Q: The target is an HD/PDEase domain-containing protein from Phaeodactylibacter: MFALALPELLEALQFAAIKHQYDRRGGYSRLPYINHLIKVTNGLVNRCGFTEDTLLLAAVLHDIVEDTDVTGEELAERFGHEVAAIVLELTDDMSLSYEVRKQRQLETAAQLSRGARVIRLADKASNIEDIFSYPLDWSLDKKEAYLKNSEQIAAIIKGEHPRLDQWFDQTAKWAAQELEKQRQQ

The starting minibinder, 69 residues long, is: QKKKLGSFTKEDMEMFKQLVQVIAQIFMDAMEEDDDDDDEDLEEMEEDYQNMLQILVEMFQAIKKNQNQ

This is the structural model for those sequences.
């Protein structure tokens, strides 16, 4: 009903910062995890122009169920059922291997709601930026596999916002060029 | 273009300051976790922290601006 209330976004950021306080971007220069969440949310705001409260809250919280002891029920109680539903759409089953989880992301991409599609695409764009911008102990084959999986998912979920699609496309094109340069060395 | 946190309410500003304090402590803890960090690694993390703070300020200013009635 109302525009996003700043206290609620500030509360979500503080909650996420505390819950992820010991989480690090594995292999991404060991930055505290809150840095990733802020970068994804900022991309939605400043690159794309989103100001919708449910979307921005879900973006801040999008990994909290996957990575912490926070449950979907607690999330719904604190931030509402709509936010919790989007976060749950984006939550992998961590009992499964990395490769199975990435394949499931691809297989279920068409079923994502509008809010989940927006956040998934922004998350992929931000991760690609980090993978190719920071020191990371990944082989070029692993970086390529991540880029290709992200492009396959993007082909299914694009269309919600032209600036978001452009952010992803430009990032993926840049990453493909970086990968080609490094392979020719 | 000027960045204006002064358009926040006093309550919003206090919550923002608390958030920054929480994040600052988390970055300080991260810097202390690796005894093998050299000066270049610490400088990079400090720069990333300062960049993150700048992004946070700009994000809230953009949200407030886009919500103008």
């Amino acid at each position: 009903m109302f525009a996003l209330a700043l206290p609620e976004l500030l509360e979500a950021l503080q909650f996420a910062a505390i819950k992820h306080q010991y989480d690090r971007r594995g292999g991404y220069s060991r930055l505290p995890y809150i840095n990733h969440l802020i970068k994804v949310t900022n991309g939605l705001v400043n690159r794309c122009g989103f100001t919708e409260d449910t979307l921005l809250l879900a973006a801040v919280l999008h990994d909290i169920v996957e990575d912490t002891d926070v449950t979907g029920e607690e999330l719904a109680e604190r931030f509402g059922h709509e936010v919790a539903a989007i976060v749950l759409e984006l939550t992998d089953d961590m009992s499964l291997s990395y490769e199975v989880r990435k394949q499931r992301q691809l297989e279920t991409a068409a079923q994502l709601s509008r809010g989940a599609r927006v956040i998934r695409l922004a998350d992929k764009a931000s991760n690609i930026e980090d993978i190719f911008s920071y020191p990371l102990d990944w082989s070029l084959d692993k970086k390529e596999a991540y880029l290709k999986n992200s492009e396959q998912i993007a082909a299914i979920i694009k269309g919600e916002h032209p600036r978001l699609d452009q952010w992803f496309d430009q990032t993926a094109k840049w990453a493909a060029q970086e990968l080609e340069k490094q392979r020719q060395q | 273009q000027k960045k204006k946190l002064g358009s926040f309410t006093k309550e919003d500003m206090e919550m923002f300051k608390q958030l920054v304090q929480v994040i600052a402590q988390i970055f300080m803890d991260a810097m202390e976790e690796d005894d093998d960090d050299d000066d270049e690694d610490l400088e990079e993390m400090e720069e990333d922290y300062q960049n993150m703070l700048q992004i946070l300020v700009e994000m809230f200013q953009a949200i407030k601006k886009n919500q103008n009635q």

Where do they meet?

A: Two binder helices cover a hydrophobic patch including target L6, L9, L10, L13, I38 and V45, and reach a loop bearing target R24, R30 and P32. All structures and outcomes here are computed predictions, not laboratory measurements.

Q: Binder I26 rests against target A17, Q21 and P32, F27 touches target P32, and D34 forms a salt bridge with target R30. What does I26N/F27I/D34Q do?

A: It is predicted to be severely damaging. N26 hydrogen-bonds to the target A17 backbone, but I27 hardly reaches target P32 and Q34 lacks the salt bridge. Lost nonpolar coverage and charge pairing may both matter.

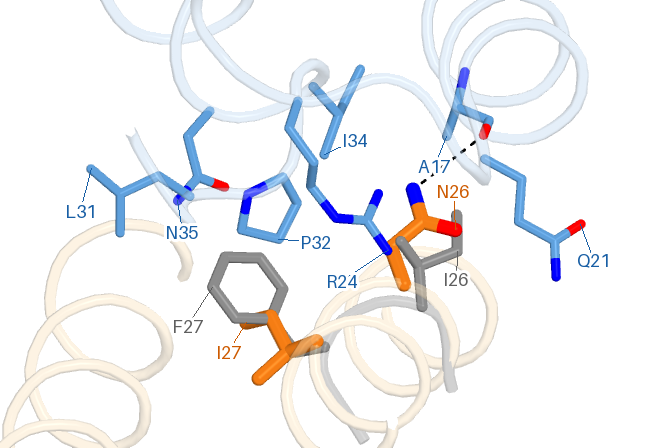
I26N/F27I near target A17, Q21 and P32, with old side chains gray, new ones orange and target residues blue. Here and below, any dashes link polar atoms that lie close in one sampled model; the text counts only contacts that most of the models share.

Q: And D48N/A62N? D48 touches target L31 and hydrogen-bonds to target Y134, while A62 grazes target V45 and N46.

A: This candidate scores far below the start. N48 loses its hydrogen bond and N62 gains one to target N46. Removing the charge or replacing a helix-friendly alanine could be responsible.

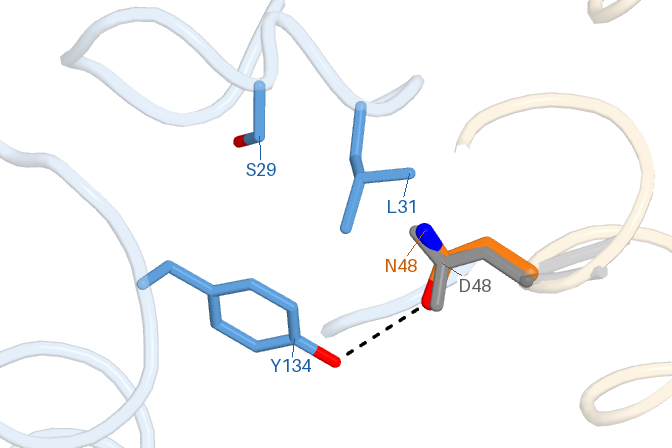
D48N beside target S29, L31 and Y134.

Q: F27W/A62L enlarges the ring on target P32 and the alanine near target V45. How does it fare?

A: It is expected to reduce affinity. W27 adds target N35 and L62 settles against target V45 and N46, but I23 and I63 lose contacts. The added bulk may shift the helices.

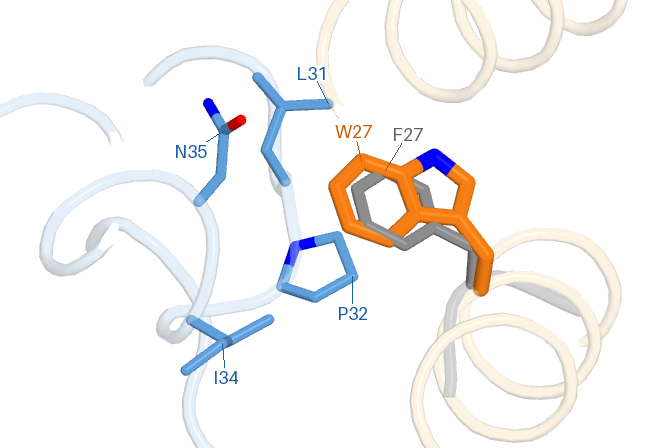
F27W beside target P32 and N35.

Q: What about F27M/D29N/M52F? F27 meets target P32, D29 has no steady partner, and M52 lies against target N35 and I38.

A: It underperforms badly in silico, and the binder cannot be placed reliably. A rigid ring may not fit where flexible methionine does, though no swap is isolated.

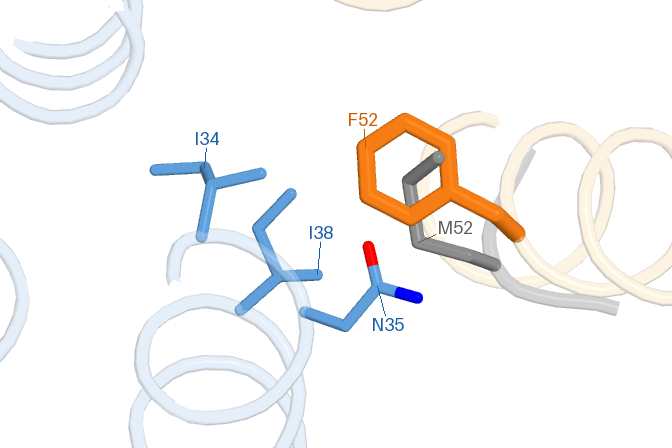
M52F with target I34, N35 and I38.

Q: D12 touches target P7, D48 meets target L31 and Y134, and I63 nestles among target L4, V45 and L56. What follows from D12R/D48N/I63P?

A: The combination is computed to be very unfavorable, with no dependable binding geometry. Proline is a suspect because it interrupts helical hydrogen bonding, but the charge changes may contribute.

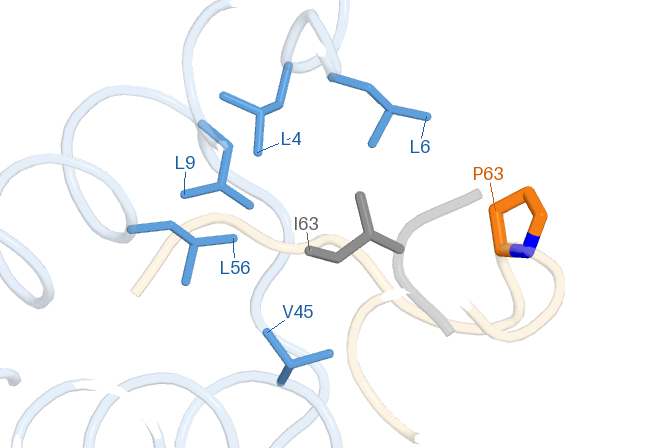
I63P laid onto the earlier design's pose, near target L4, V45 and L56.

Q: How about V22L/I26L, where V22 touches target Q14 and I26 covers target A17, Q21 and P32?

A: It scores below the start. L22 moves to target A17, and L26 keeps the same partners. Side-chain shape may matter, but the contacts give no clear explanation.

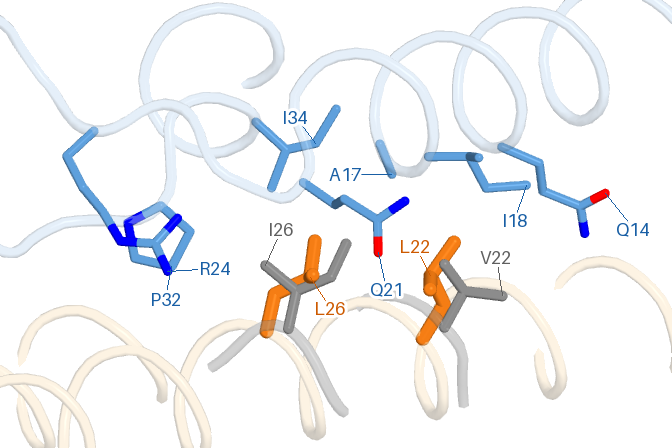
V22L/I26L near target Q14, A17, Q21 and P32.

Q: F8, in a loop, leans on target L6, and E58 brushes target N46. What happens with F8Y/E58D?

A: The pair is predicted to be tolerated, without a gain, so it is not kept. Y8 has no steady contact and D58 stays peripheral, suggesting that neither original side chain is essential.

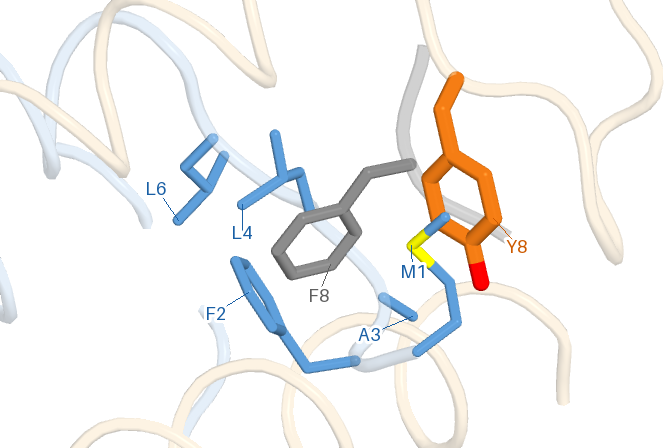
F8Y near target F2, L4 and L6.

Q: And D12N/M52F, changing the aspartate on target P7 and the methionine on target N35 and I38?

A: Affinity is expected to fall sharply, and the binder's placement is uncertain. Both candidates containing F52 behave this way, which casts suspicion on the ring without isolating it.

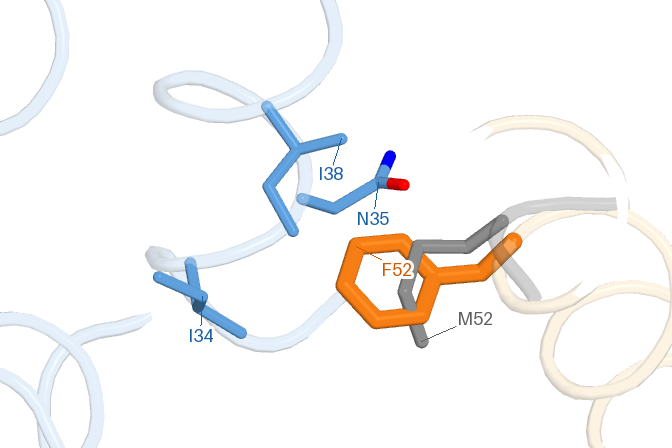
M52F beside target I34, N35 and I38.

Q: D12 sits on target P7 and A30 on target P32. What does D12M/A30Y give?

A: It scores far below the start. M12 shifts to target L6, while Y30 hydrogen-bonds to target R24 and the target D23 backbone. F8, D48 and I63 lose contacts, so accommodating the new side chains may disturb the wider fit.

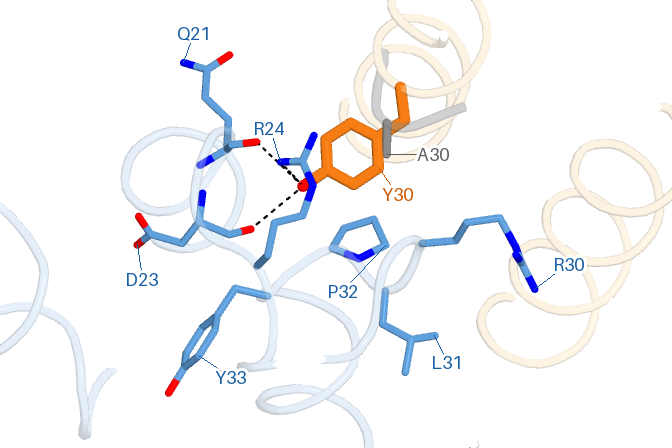
A30Y among target D23, R24, L31 and P32.

Q: F8W/F27Y changes the rings on target L6 and P32, respectively. What is the prediction?

A: It is predicted to be advantageous and becomes the best design so far, so both swaps carry forward. W8 only grazes target L10, and Y27 stays on target P32. D48 trades its hydrogen bond from target Y134 to target N35, and M45 and M52 gain target L31 and K39. A small repositioning may explain the benefit, which cannot be assigned to either swap.

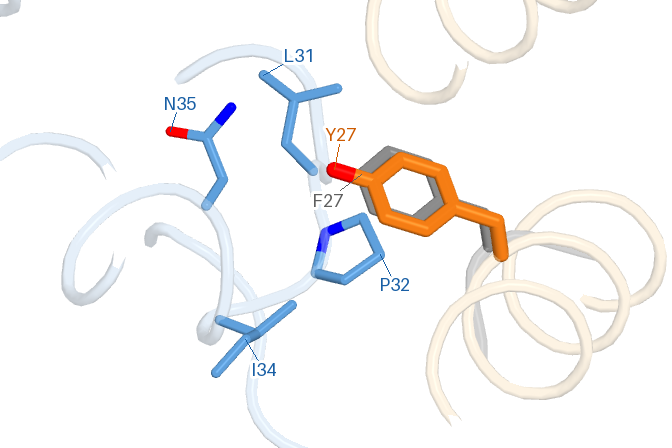
F27Y beside target L31, P32 and N35.

Q: In that design, D12 touches target P7 and I55 touches target I38 and N42. How does D12E/I55S compare?

A: It scores about level and is not adopted. E12 reaches target L6 and P7, while S55 retains only target N42. A new backbone hydrogen bond between binder E58 and target N46 may offset the lost packing.

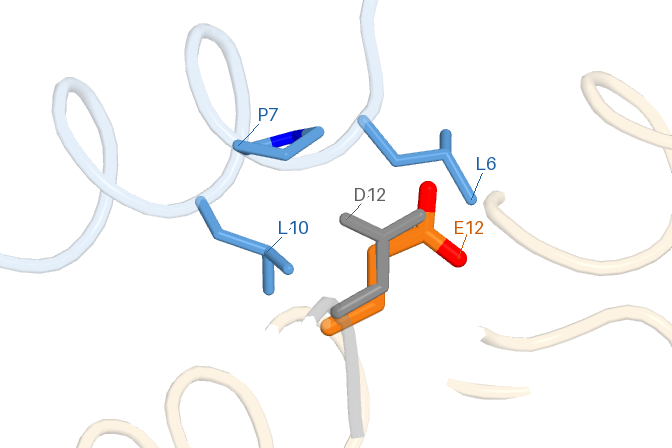
D12E near target L6, P7 and L10.

Q: What of L19I/I55D? L19 lies on target L13 and Q14, and I55 on target I38 and N42.

A: This pair underperforms the best design so far in silico. I19 exchanges target L13 for target L10, and D55 loses target I38. Serine loses that contact too, so the likelier costs are the new charge or the altered branching at position 19.

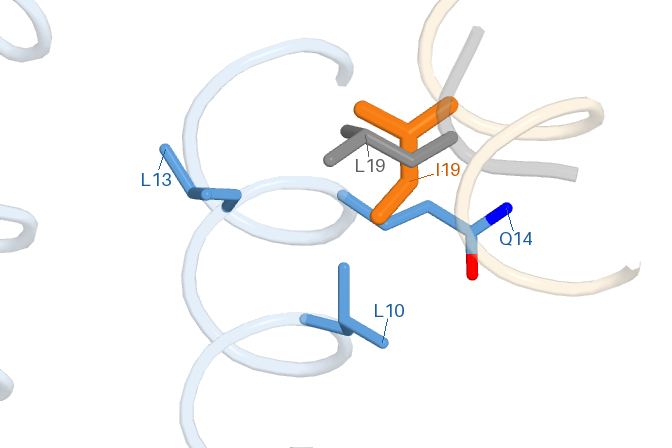
L19I against target L10, L13 and Q14.

Q: L19 meets target L13 and Q14, F60 sits among target L6, L9, L10 and L13, and Q67 skims the target's N-terminal stretch. What does L19E/F60H/Q67Y do?

A: It is predicted to be highly damaging, and no trustworthy complex emerges. Putting charged or polar groups against leucines probably strips them of water without supplying partners.

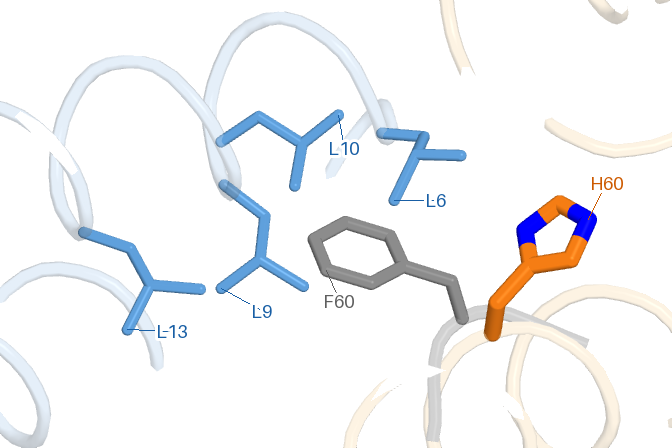
F60H among target L6, L9, L10 and L13.

Q: And I23D/L56V/F60K? I23 grazes target I38, binder L56 presses against it, and F60 occupies that leucine cluster.

A: This is computed to be strongly unfavorable, again without a reliable placement. Burying charges is the likely problem, and the shorter valine may leave a gap.

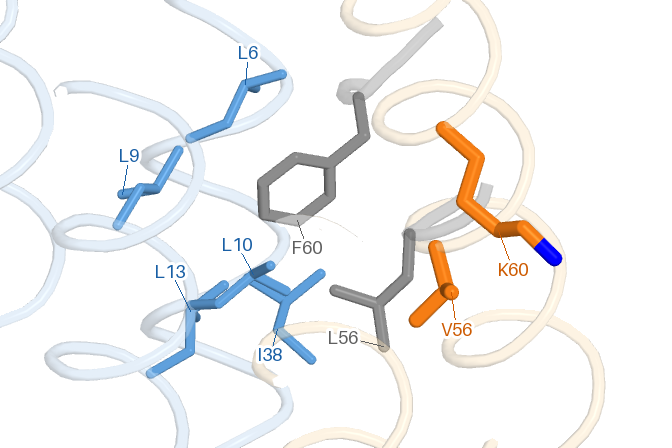
F60K/L56V laid onto the earlier design's pose, near target L9, L10, L13 and I38.

Q: A30 touches target P32, and binder L56 touches target I38. How does A30S/L56I turn out?

A: It is expected to reduce affinity. S30 gives up target P32 for a hydrogen bond to target R24, while I56 keeps target I38. The lost packing may matter, as may the lower helix propensity of both new residues.

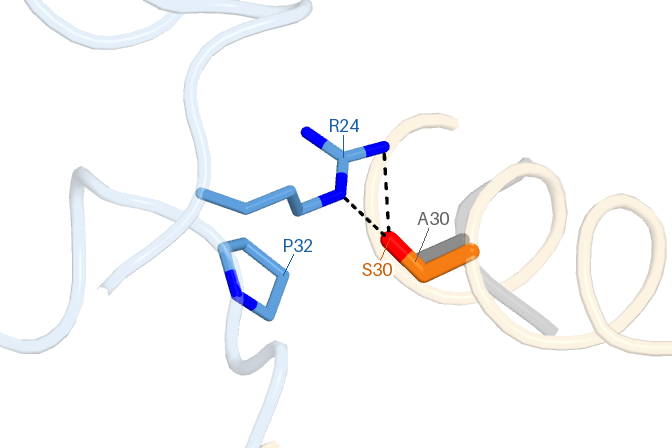
A30S with target R24 and P32.

Q: M52 contacts target N35, I38 and K39; M59 contacts target T41, N42 and V45; I63 contacts target V45 and L56. What about M52T/M59L/I63V?

A: This candidate outperforms the best design so far in silico and replaces it. T52 and neighboring N51 hydrogen-bond to target N35, L59 adds target L9, and V63 turns to target L4, L6 and L9. More compact side chains may seat the second helix better, though the swaps can only be credited together.

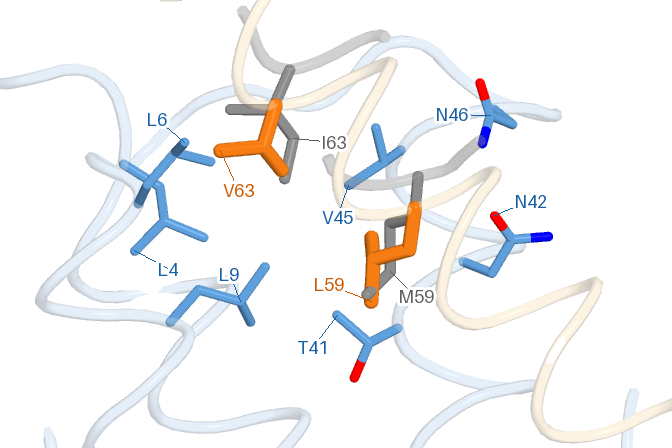
M59L/I63V near target L4, L6, L9 and V45.

Q: From there, what does D48A/L56T/L59N do? D48 touches target L31, binder L56 touches target I38, and L59 meets target L9, T41, N42 and V45.

A: It scores far below its parent, with no clear binding arrangement. Polar side chains at positions 56 and 59 probably spoil the helix's hydrophobic face, and D48A may add to the cost.

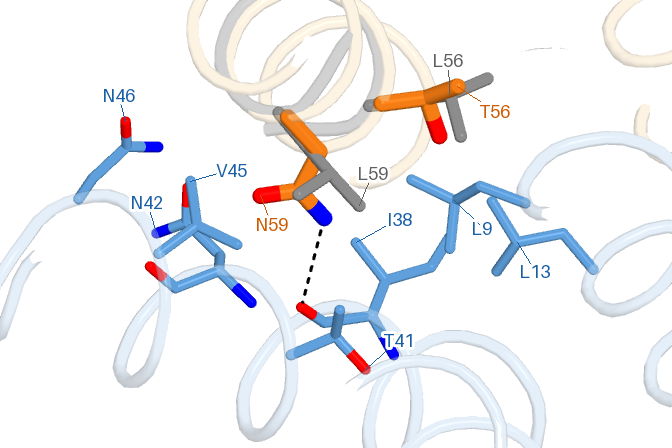
L59N/L56T near target L9, I38, T41 and V45.

Q: Binder D41 and E44 lightly brush target Y28 and L31, respectively. What comes of D41L/E44L?

A: The pair is computed to be neutral and is not kept. L41 reaches target S29, and L44 meets target L31, Y134 and P135. Losses elsewhere, including the bond from N51 to target N35, may cancel these gains at the rim.

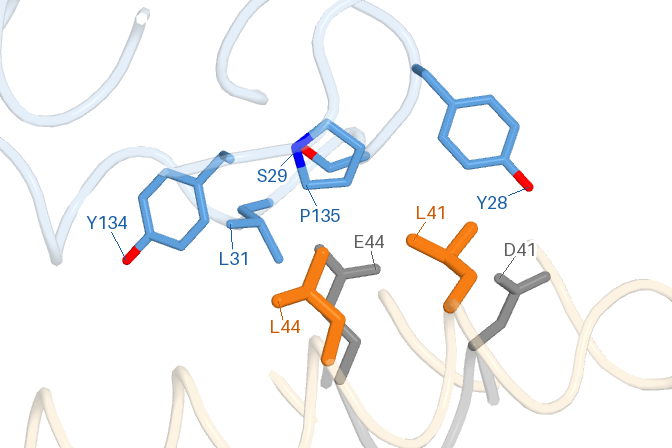
D41L/E44L near target S29, L31, Y134 and P135.

Q: Which design is best overall?

A: The one carrying F8W/F27Y/M52T/M59L/I63V, which scores far above the start and has a confidently predicted interface: QKKKLGSWTKEDMEMFKQLVQVIAQIYMDAMEEDDDDDDEDLEEMEEDYQNTLQILVELFQAVKKNQNQ

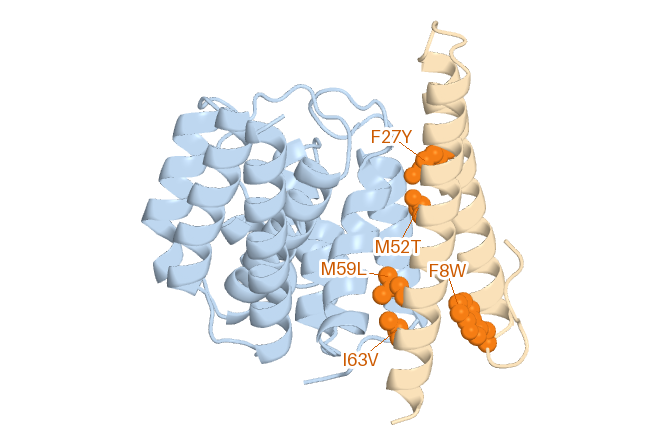
The final complex, with the target pale blue, the binder pale orange and side chains that differ from the start as orange spheres.

Q: What does this target want from a binder?

A: The predictions favor a hydrophobic center: M15, F16, L19 and F60 over target L10 and L13, binder L56 on target I38, and compact L59 and V63 around target L9. Against target P32, they favor isoleucine at 26, tyrosine or phenylalanine at 27 and a small alanine at 30. Polar groups fit where they have partners, as T52 does with target N35 and E33 with target R24 and R30.

They disfavor candidates with charged or polar residues at 19, 23, 26, 56, 59 or 60, bulky rings at 30 or 52, or proline in the second helix. Because the swaps come in groups, each of these preferences is an inference. Extra contacts alone do not reliably improve predicted affinity, so each is worth weighing against what it displaces.